Designing a minibinder for a plasmid stabilization system protein

The target is a plasmid stabilization system protein, or possibly one domain of it.

Target sequence: MYHVLISKKAKKFLKNLDFKRRARVLKVLETLEENPIPFRLYDMKKLEGMENAYRIRIGKLRITYELHLNDFLIKVRYIGPREGAYK

Starting binder, a 64-residue minibinder: QRRPLTPEEQKWVKQFKKDFDGELRILFKKYRKKNGLTGPSSSKEFDDFVTDLFMEQQDAAEQQ

In silico complex, binder last:
């Protein structure tokens, strides 16, 4: 099991989402606890030029996160629309 | 012993390995340690591990 840590900014955005989209995001985060590379389940890609950084696309939303697999940690940096994704 | 991969699944596994080689190597090392596997690993052992991991995700996706 991996521990998912969510940044304050990402938590704030998640809190303000409508119920349906929030449920979709929470399901993805739950999946990451068991499967840190859900390549077949979700539209997941590595972010170029960034170490250990990845994004999952959910409609118009993006989840940007870091994998610290040796520490069993997943750090969610950003949840939001494409224009606000980290860089 | 698992079923043969379809040609489409073979393409996905190939891309999966290419895109996430570093991550898969870390997961593979953890898998071997958990199962008491010591000594040198082979490329076949790694390929089997990656294929099994992909098949688990494929089975989960089909349940949706």
């Amino acid at each position: 099991m991996y521990h998912v840590l969510i940044s304050k900014k990402a938590k704030k955005f998640l809190k303000n989402l409508d119920f349906k989209r929030r449920a979709r995001v929470l399901k993805v985060l739950e999946t990451l606890e068991e499967n840190p590379i859900p390549f077949r389940l979700y539209d997941m890609k590595k972010l170029e030029g960034m170490e250990n950084a990845y994004r999952i696309r959910i409609g118009k939303l993006r989840i940007t996160y870091e994998l610290h697999l040796n520490d069993f940690l997943i750090k969610v940096r950003y949840i939001g629309p494409r224009e606000g994704a980290y860089k | 012993q698992r079923r043969p991969l379809t040609p489409e699944e073979q393409k996905w596994v190939k891309q999966f390995k290419k895109d996430f080689d570093g991550e898969l190597r870390i997961l593979f090392k953890k898998y071997r340690k958990k199962n008491g596997l010591t000594g040198p690993s082979s490329s076949k052992e790694f390929d089997d591990f990656v294929t099994d991991l992909f098949m688990e995700q494929q089975d989960a996706a089909e349940q949706q």

The site on the target comprises a loop from Asn35 to Leu41, the loop residue Tyr2, the strand residues Met44, Lys46, Tyr54, Leu67 and Phe72, and the helical residues Leu69 and Asn70. No experiment stands behind these structures or binding outcomes; all are computed predictions.

Every replacement is in the binder, and each mutant is compared with its parent, the best design so far. The first parent is the starting design, which cannot be placed on the target with confidence.

1. Here L27W with Q57E lowers predicted binding. The pair puts a bulky indole in the binder's first helix and a negative charge in its second. Neither parent nor mutant docks convincingly, so there are no contacts to explain the loss.

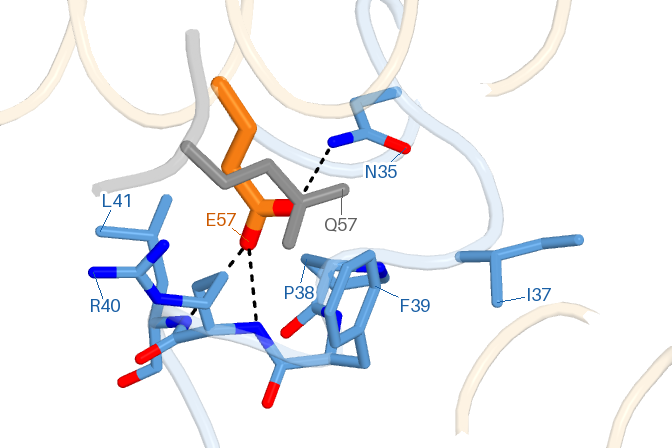
Q57E beside target residues Asn35 and Ile37 to Leu41, with the old side chain gray, the new one orange and the target's residues blue. Here and below, any dashes link polar atoms that lie close in one sampled model; the discussion ignores those that don't recur across predictions.

2. Consider E23Y with L24I. Relative to the parent, predicted affinity is lowered. Adjacent positions in the first helix trade an acid for an aromatic ring and leucine for its beta-branched isomer. The placement remains uncertain, leaving the cause open.

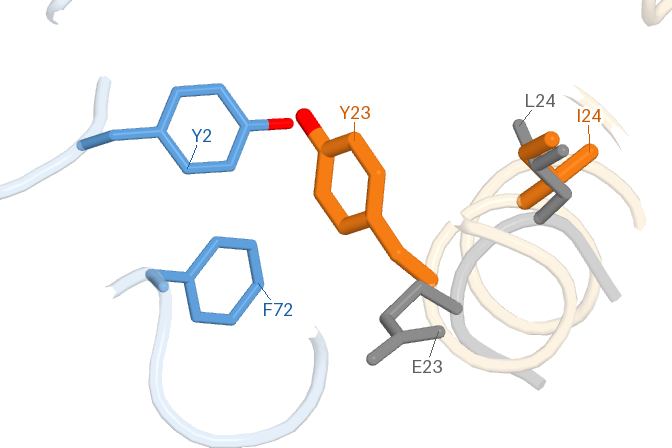
E23Y and L24I with target Tyr2 and Phe72, the old binder overlaid on the new pose.

3. For the mutant carrying F16Q and Q57E, we'd expect binding to be weaker than the parent's. A ring in the first helix becomes a polar amide, and the second helix gains an acid. Again no reliable complex emerges.

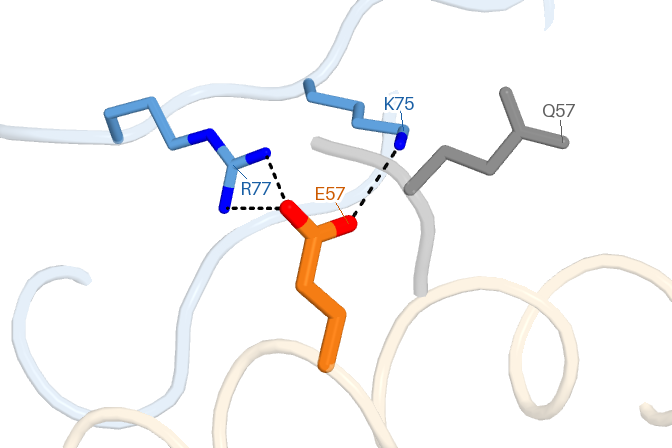
Q57E with target Lys75 and Arg77, the old binder overlaid on the new pose.

4. Mutant W12I with L24E, modelled against the target, shows a loss in affinity. The first helix gives up an indole and exchanges a hydrophobic side chain for a charged one. With docking still unresolved, the starting design remains the parent.

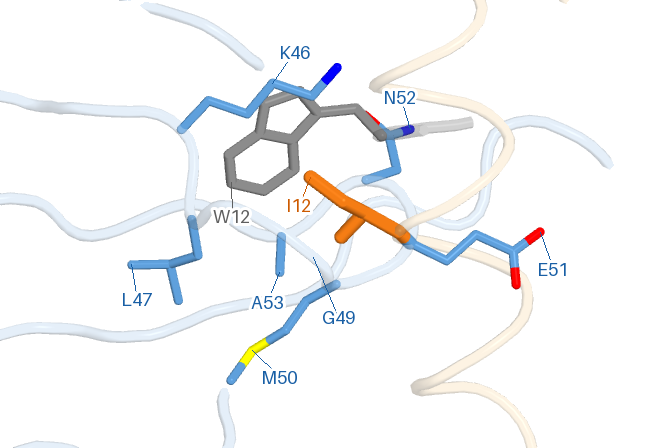
W12I with target Lys46, Leu47 and Gly49 to Ala53, the old binder overlaid on the new pose.

5. Under F54V, interaction with the target is predicted to be favoured. A credible complex now appears, with the binder's Val54, in the second helix, resting against target Arg40. The smaller hydrophobic side chain may let that helix approach the target's loop, although the old phenylalanine has no dependable contacts for comparison. This mutant becomes the parent.

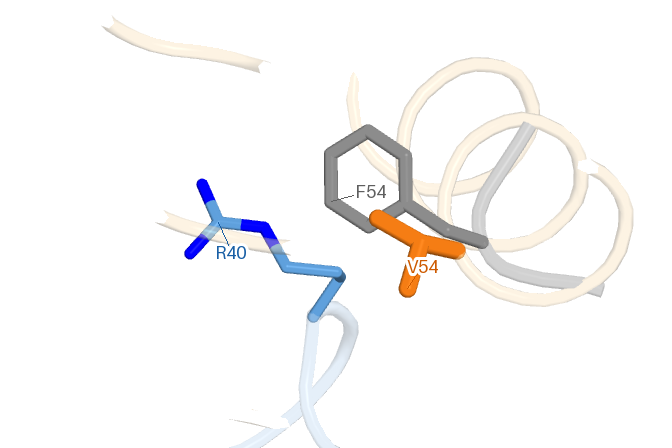
F54V beside target Arg40.

6. Here Q57E, on its own, lowers predicted binding. The binder's Gln57 hydrogen-bonds to the backbone of target Ile37, Phe39 and Arg40, and lies against Pro38, Arg40 and Leu41. Glutamate keeps that packing but exchanges the Ile37 bond for one to the Leu41 backbone. The binder's Gln15 and Phe20 also leave target Phe39, while Val54 reaches it. An amide both donates and accepts hydrogen bonds, whereas a carboxylate only accepts, which probably suits this backbone less well.

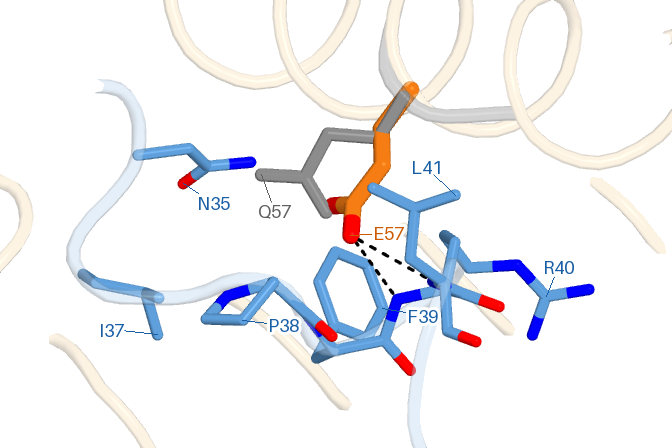
Q57E beside target Asn35 and Ile37 to Leu41.

7. Consider L24Y. Against the parent, computed affinity is lowered. The binder's Leu24 only grazes target Ile37, whereas the tyrosine meets target Leu69 and the binder sits differently. The larger ring may not fit the parent's arrangement.

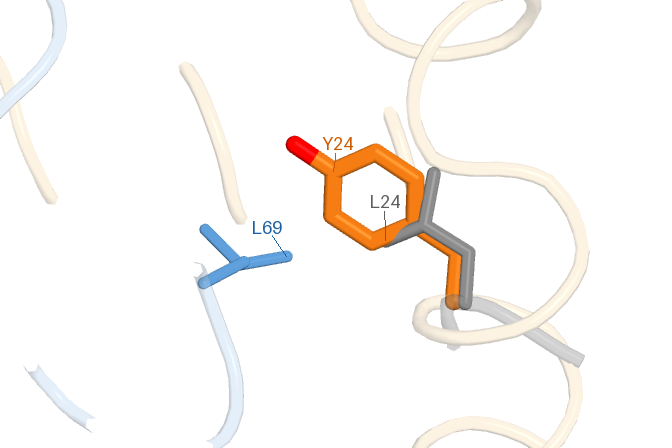
L24Y with target Leu69, the old binder overlaid on the new pose.

8. For F20M with V54N, we'd expect binding to be much weaker than the parent's. The binder's Phe20 nestles among target Ile37, Phe39, Met44, Lys46 and Tyr54, and its Val54 touches target Arg40. The mutant no longer docks reliably. Flexible methionine may fill that largely hydrophobic patch poorly, or polar asparagine may be a poor substitute for valine; the pairing cannot tell us which.

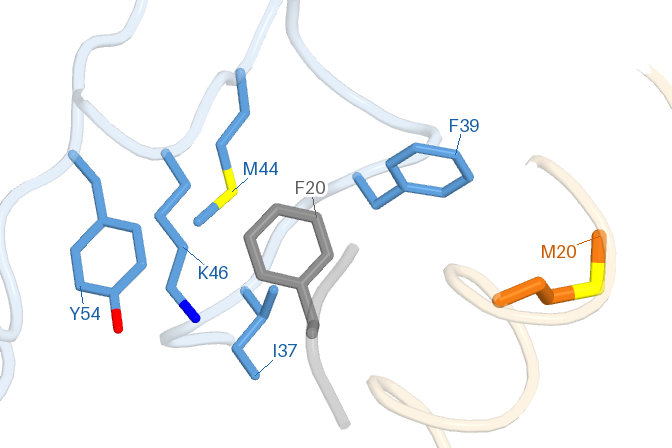
F20M with target Ile37, Phe39, Met44, Lys46 and Tyr54, the mutant overlaid on the parent's pose.

9. Mutant F16A with K30H, modelled against the target, shows a large gain in affinity. In the first helix, Phe16 touches target Ile37 and Phe39, and alanine retains only Phe39. The binder's Lys30 hydrogen-bonds to the target's Leu69 backbone and lies on Phe72; histidine keeps Phe72 but instead hydrogen-bonds to and packs against target Tyr2.

Elsewhere, the binder's Ile26 and Lys29 reach target Asn70 and its Leu27 reaches Tyr2, while its Gln15 leaves Phe39. Less bulk at 16 may let the helix settle, and an imidazole plausibly suits the aromatic neighbours at 30, but neither replacement can be credited separately. Both join F54V in the new parent.

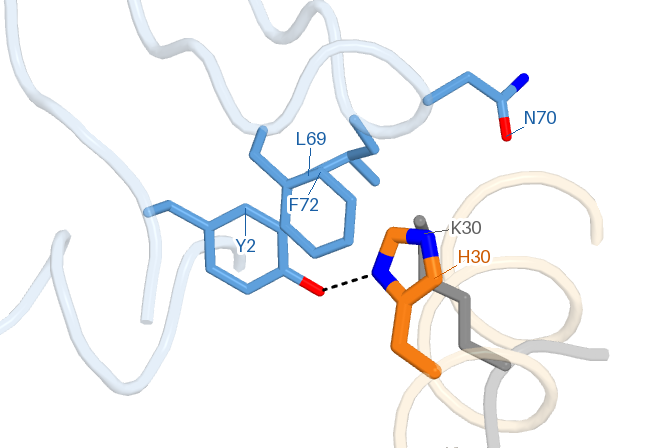
K30H with target Tyr2, Leu69, Asn70 and Phe72.

10. Under Q57D, interaction with the target is predicted to be disfavoured. Like glutamate, aspartate keeps the packing but trades the backbone bond to target Ile37 for one to Leu41. The binder's Gln58 and Ala60 gain packing on target Arg40 and Leu41 respectively, while its Leu53 loses Phe39. Acids of both lengths fare worse, suggesting that the neutral amide is what matters.

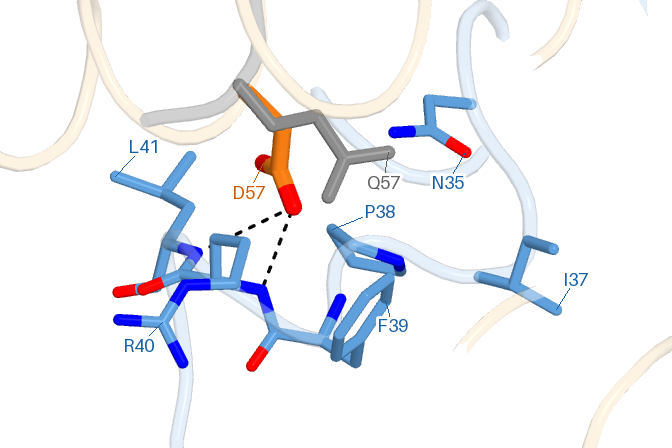
Q57D beside target Asn35 and Ile37 to Leu41.

11. Here L24Q with A61M sharply lowers predicted binding. In the parent, Leu24 rests on target Ile37, and Ala61, in the second helix, on target Leu41. The mutant has no trustworthy placement. Polarity at the first hydrophobic contact or crowding at the second could be responsible.

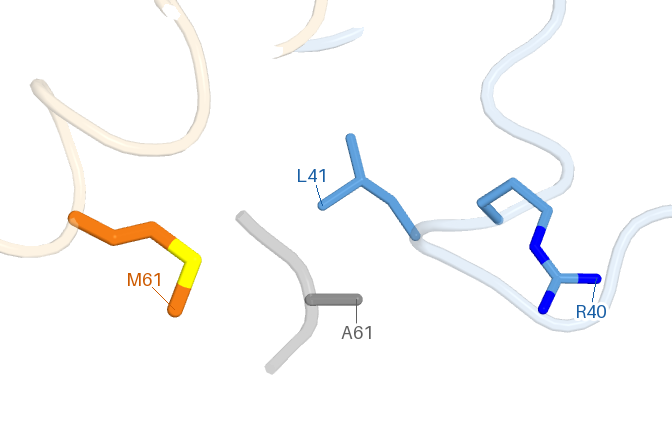
A61M with target Arg40 and Leu41, the mutant overlaid on the parent's pose.

12. Consider A16Q. Relative to the parent, predicted affinity is greatly lowered. Glutamine touches target Phe39 just as alanine does. The binder's Trp12 gains packing on Phe39 and its Gln58 on Arg40, but its Leu53 loses Phe39. A longer, polar side chain may disturb how the helices fit around that ring.

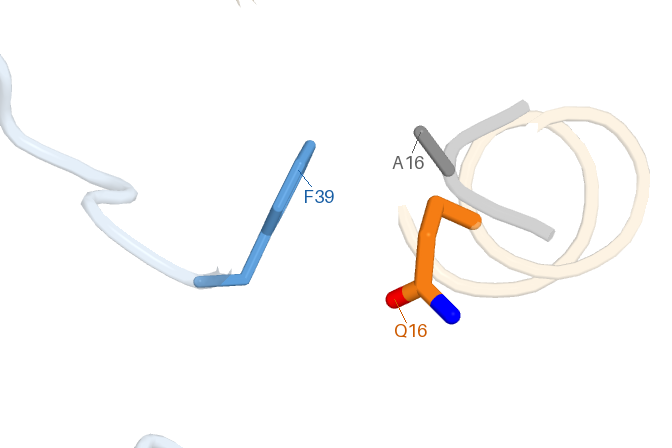
A16Q beside target Phe39.

13. For A16L with E23S, we'd expect binding to be far weaker than the parent's. Besides enlarging the residue on target Phe39, this removes the binder's Glu23, which forms a salt bridge with target Lys46, hydrogen-bonds to Tyr54 and packs against Ile37, Tyr54 and Leu69. Serine has neither the reach nor the charge for that role. Docking becomes uncertain, though the leucine may share the blame.

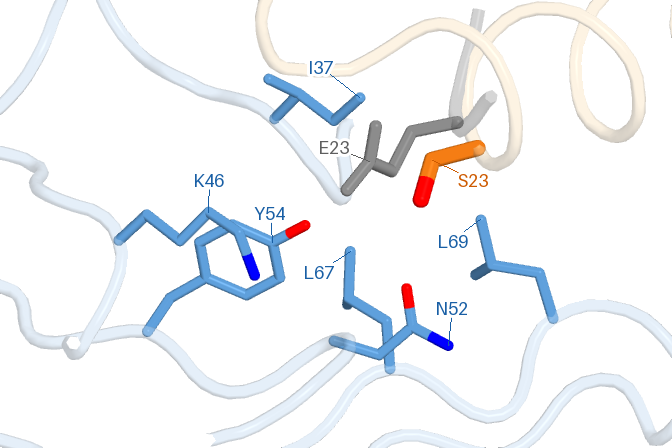
E23S with target Ile37, Lys46, Asn52, Tyr54, Leu67 and Leu69.

14. Mutant A16S, modelled against the target, shows a large loss in affinity. Serine still touches target Phe39, but the binder's Leu53 loses that ring and its Gln57 stops packing on target Leu41. Since serine is barely larger than alanine, size alone is an unlikely explanation. Together with glutamine, it suggests that polar groups are unwelcome here.

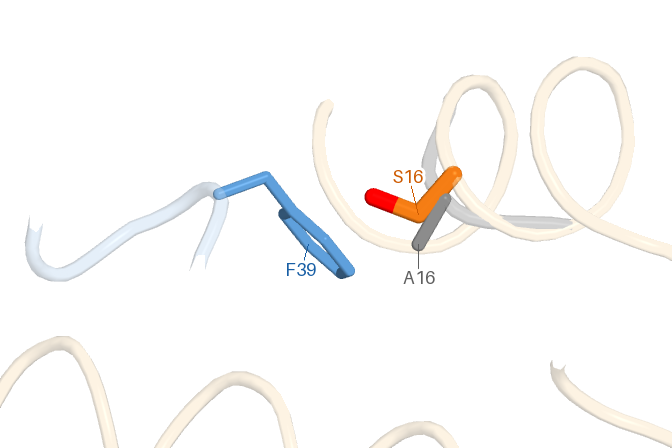
A16S beside target Phe39.

15. Under A16V with L27A, interaction with the target is predicted to be strongly disfavoured. The binder's Leu27 spans target Tyr2, Pro36, Ile37 and Leu69, a surface alanine is probably too short to cover. Valine meanwhile adds a branch where Ala16 meets target Phe39. No dependable complex remains, and either replacement could be the cause.

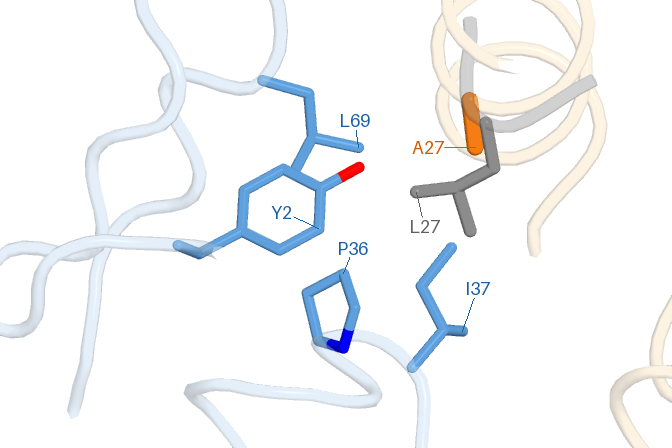
L27A with target Tyr2, Pro36, Ile37 and Leu69.

16. Here K29L lowers predicted binding. The binder's Lys29, in the first helix, hydrogen-bonds to target Asn70. A leucine side chain cannot do so and finds no lasting contact in exchange, which probably accounts for the loss.

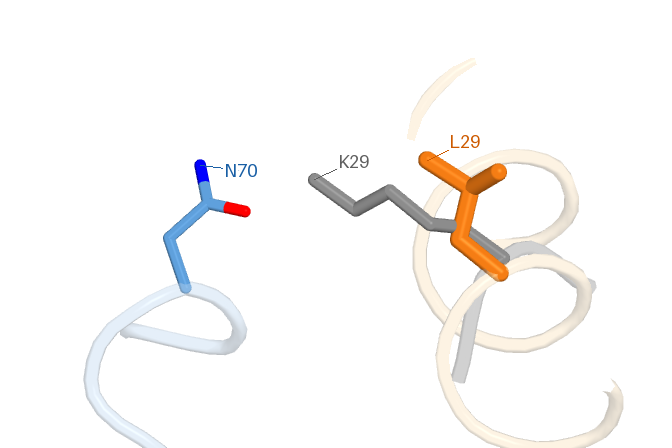
K29L with target Asn70.

17. Consider Q58E. Compared with the parent, computed affinity is greatly lowered. The binder's Gln58, in the second helix, hydrogen-bonds to target Arg40, while glutamate packs against that arginine and forms a salt bridge. The binder's Trp12 gains target Phe39 and its Leu53 loses it. These contacts do not readily explain so large a drop; an attractive-looking charge pair need not improve a design.

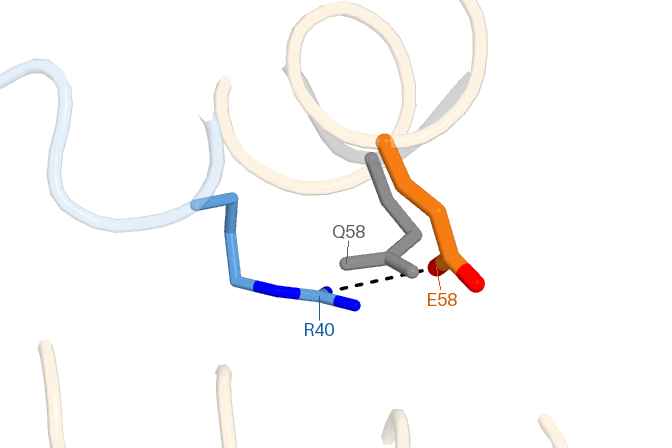
Q58E beside target Arg40.

The best design overall is mutant 9, carrying F16A, K30H and F54V. It has a confidently modelled interface and is predicted to bind far better than the starting design.

Final binder: QRRPLTPEEQKWVKQAKKDFDGELRILFKHYRKKNGLTGPSSSKEFDDFVTDLVMEQQDAAEQQ

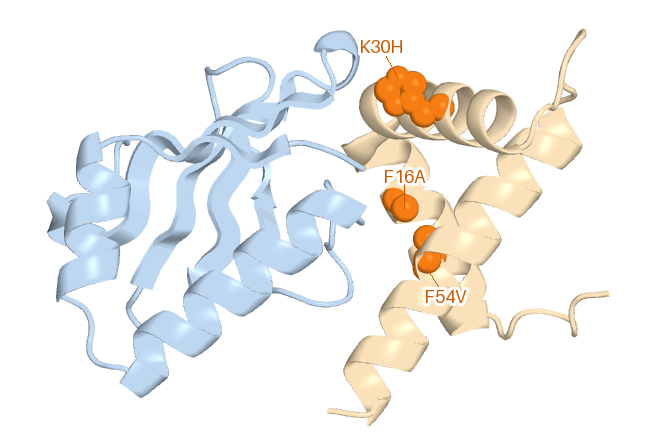
The whole final complex, with the target pale blue, the binder pale orange and the side chains that differ from the start as orange spheres.

The predictions favor a binder whose first helix covers the target's hydrophobic surface. Its Phe20 lies among target Ile37, Phe39, Met44, Lys46 and Tyr54, its Leu24 on Ile37, and its Leu27 across Tyr2, Pro36, Ile37 and Leu69. Position 16 appears to need a small, nonpolar side chain against target Phe39. Polar contacts complete this face: Glu23 with target Lys46 and Tyr54, Lys29 with Asn70, and His30 with Tyr2. The evidence for positions 20, 23, 27 and 30 rests on modelled contacts and paired replacements, so it is less direct.

On the second helix, the predictions favor a compact hydrophobic residue at 54, against target Phe39 and Arg40, with Leu53 also on Phe39 and Ala61 on Leu41. They favor neutral glutamines at 57, for the target's loop backbone, and at 58, for Arg40. They argue against acids at 57 or 58 despite the nearby arginine, polar side chains at 16, tyrosine at 24, a return to phenylalanine at 54, and giving up the hydrogen-bonding side chain at 29.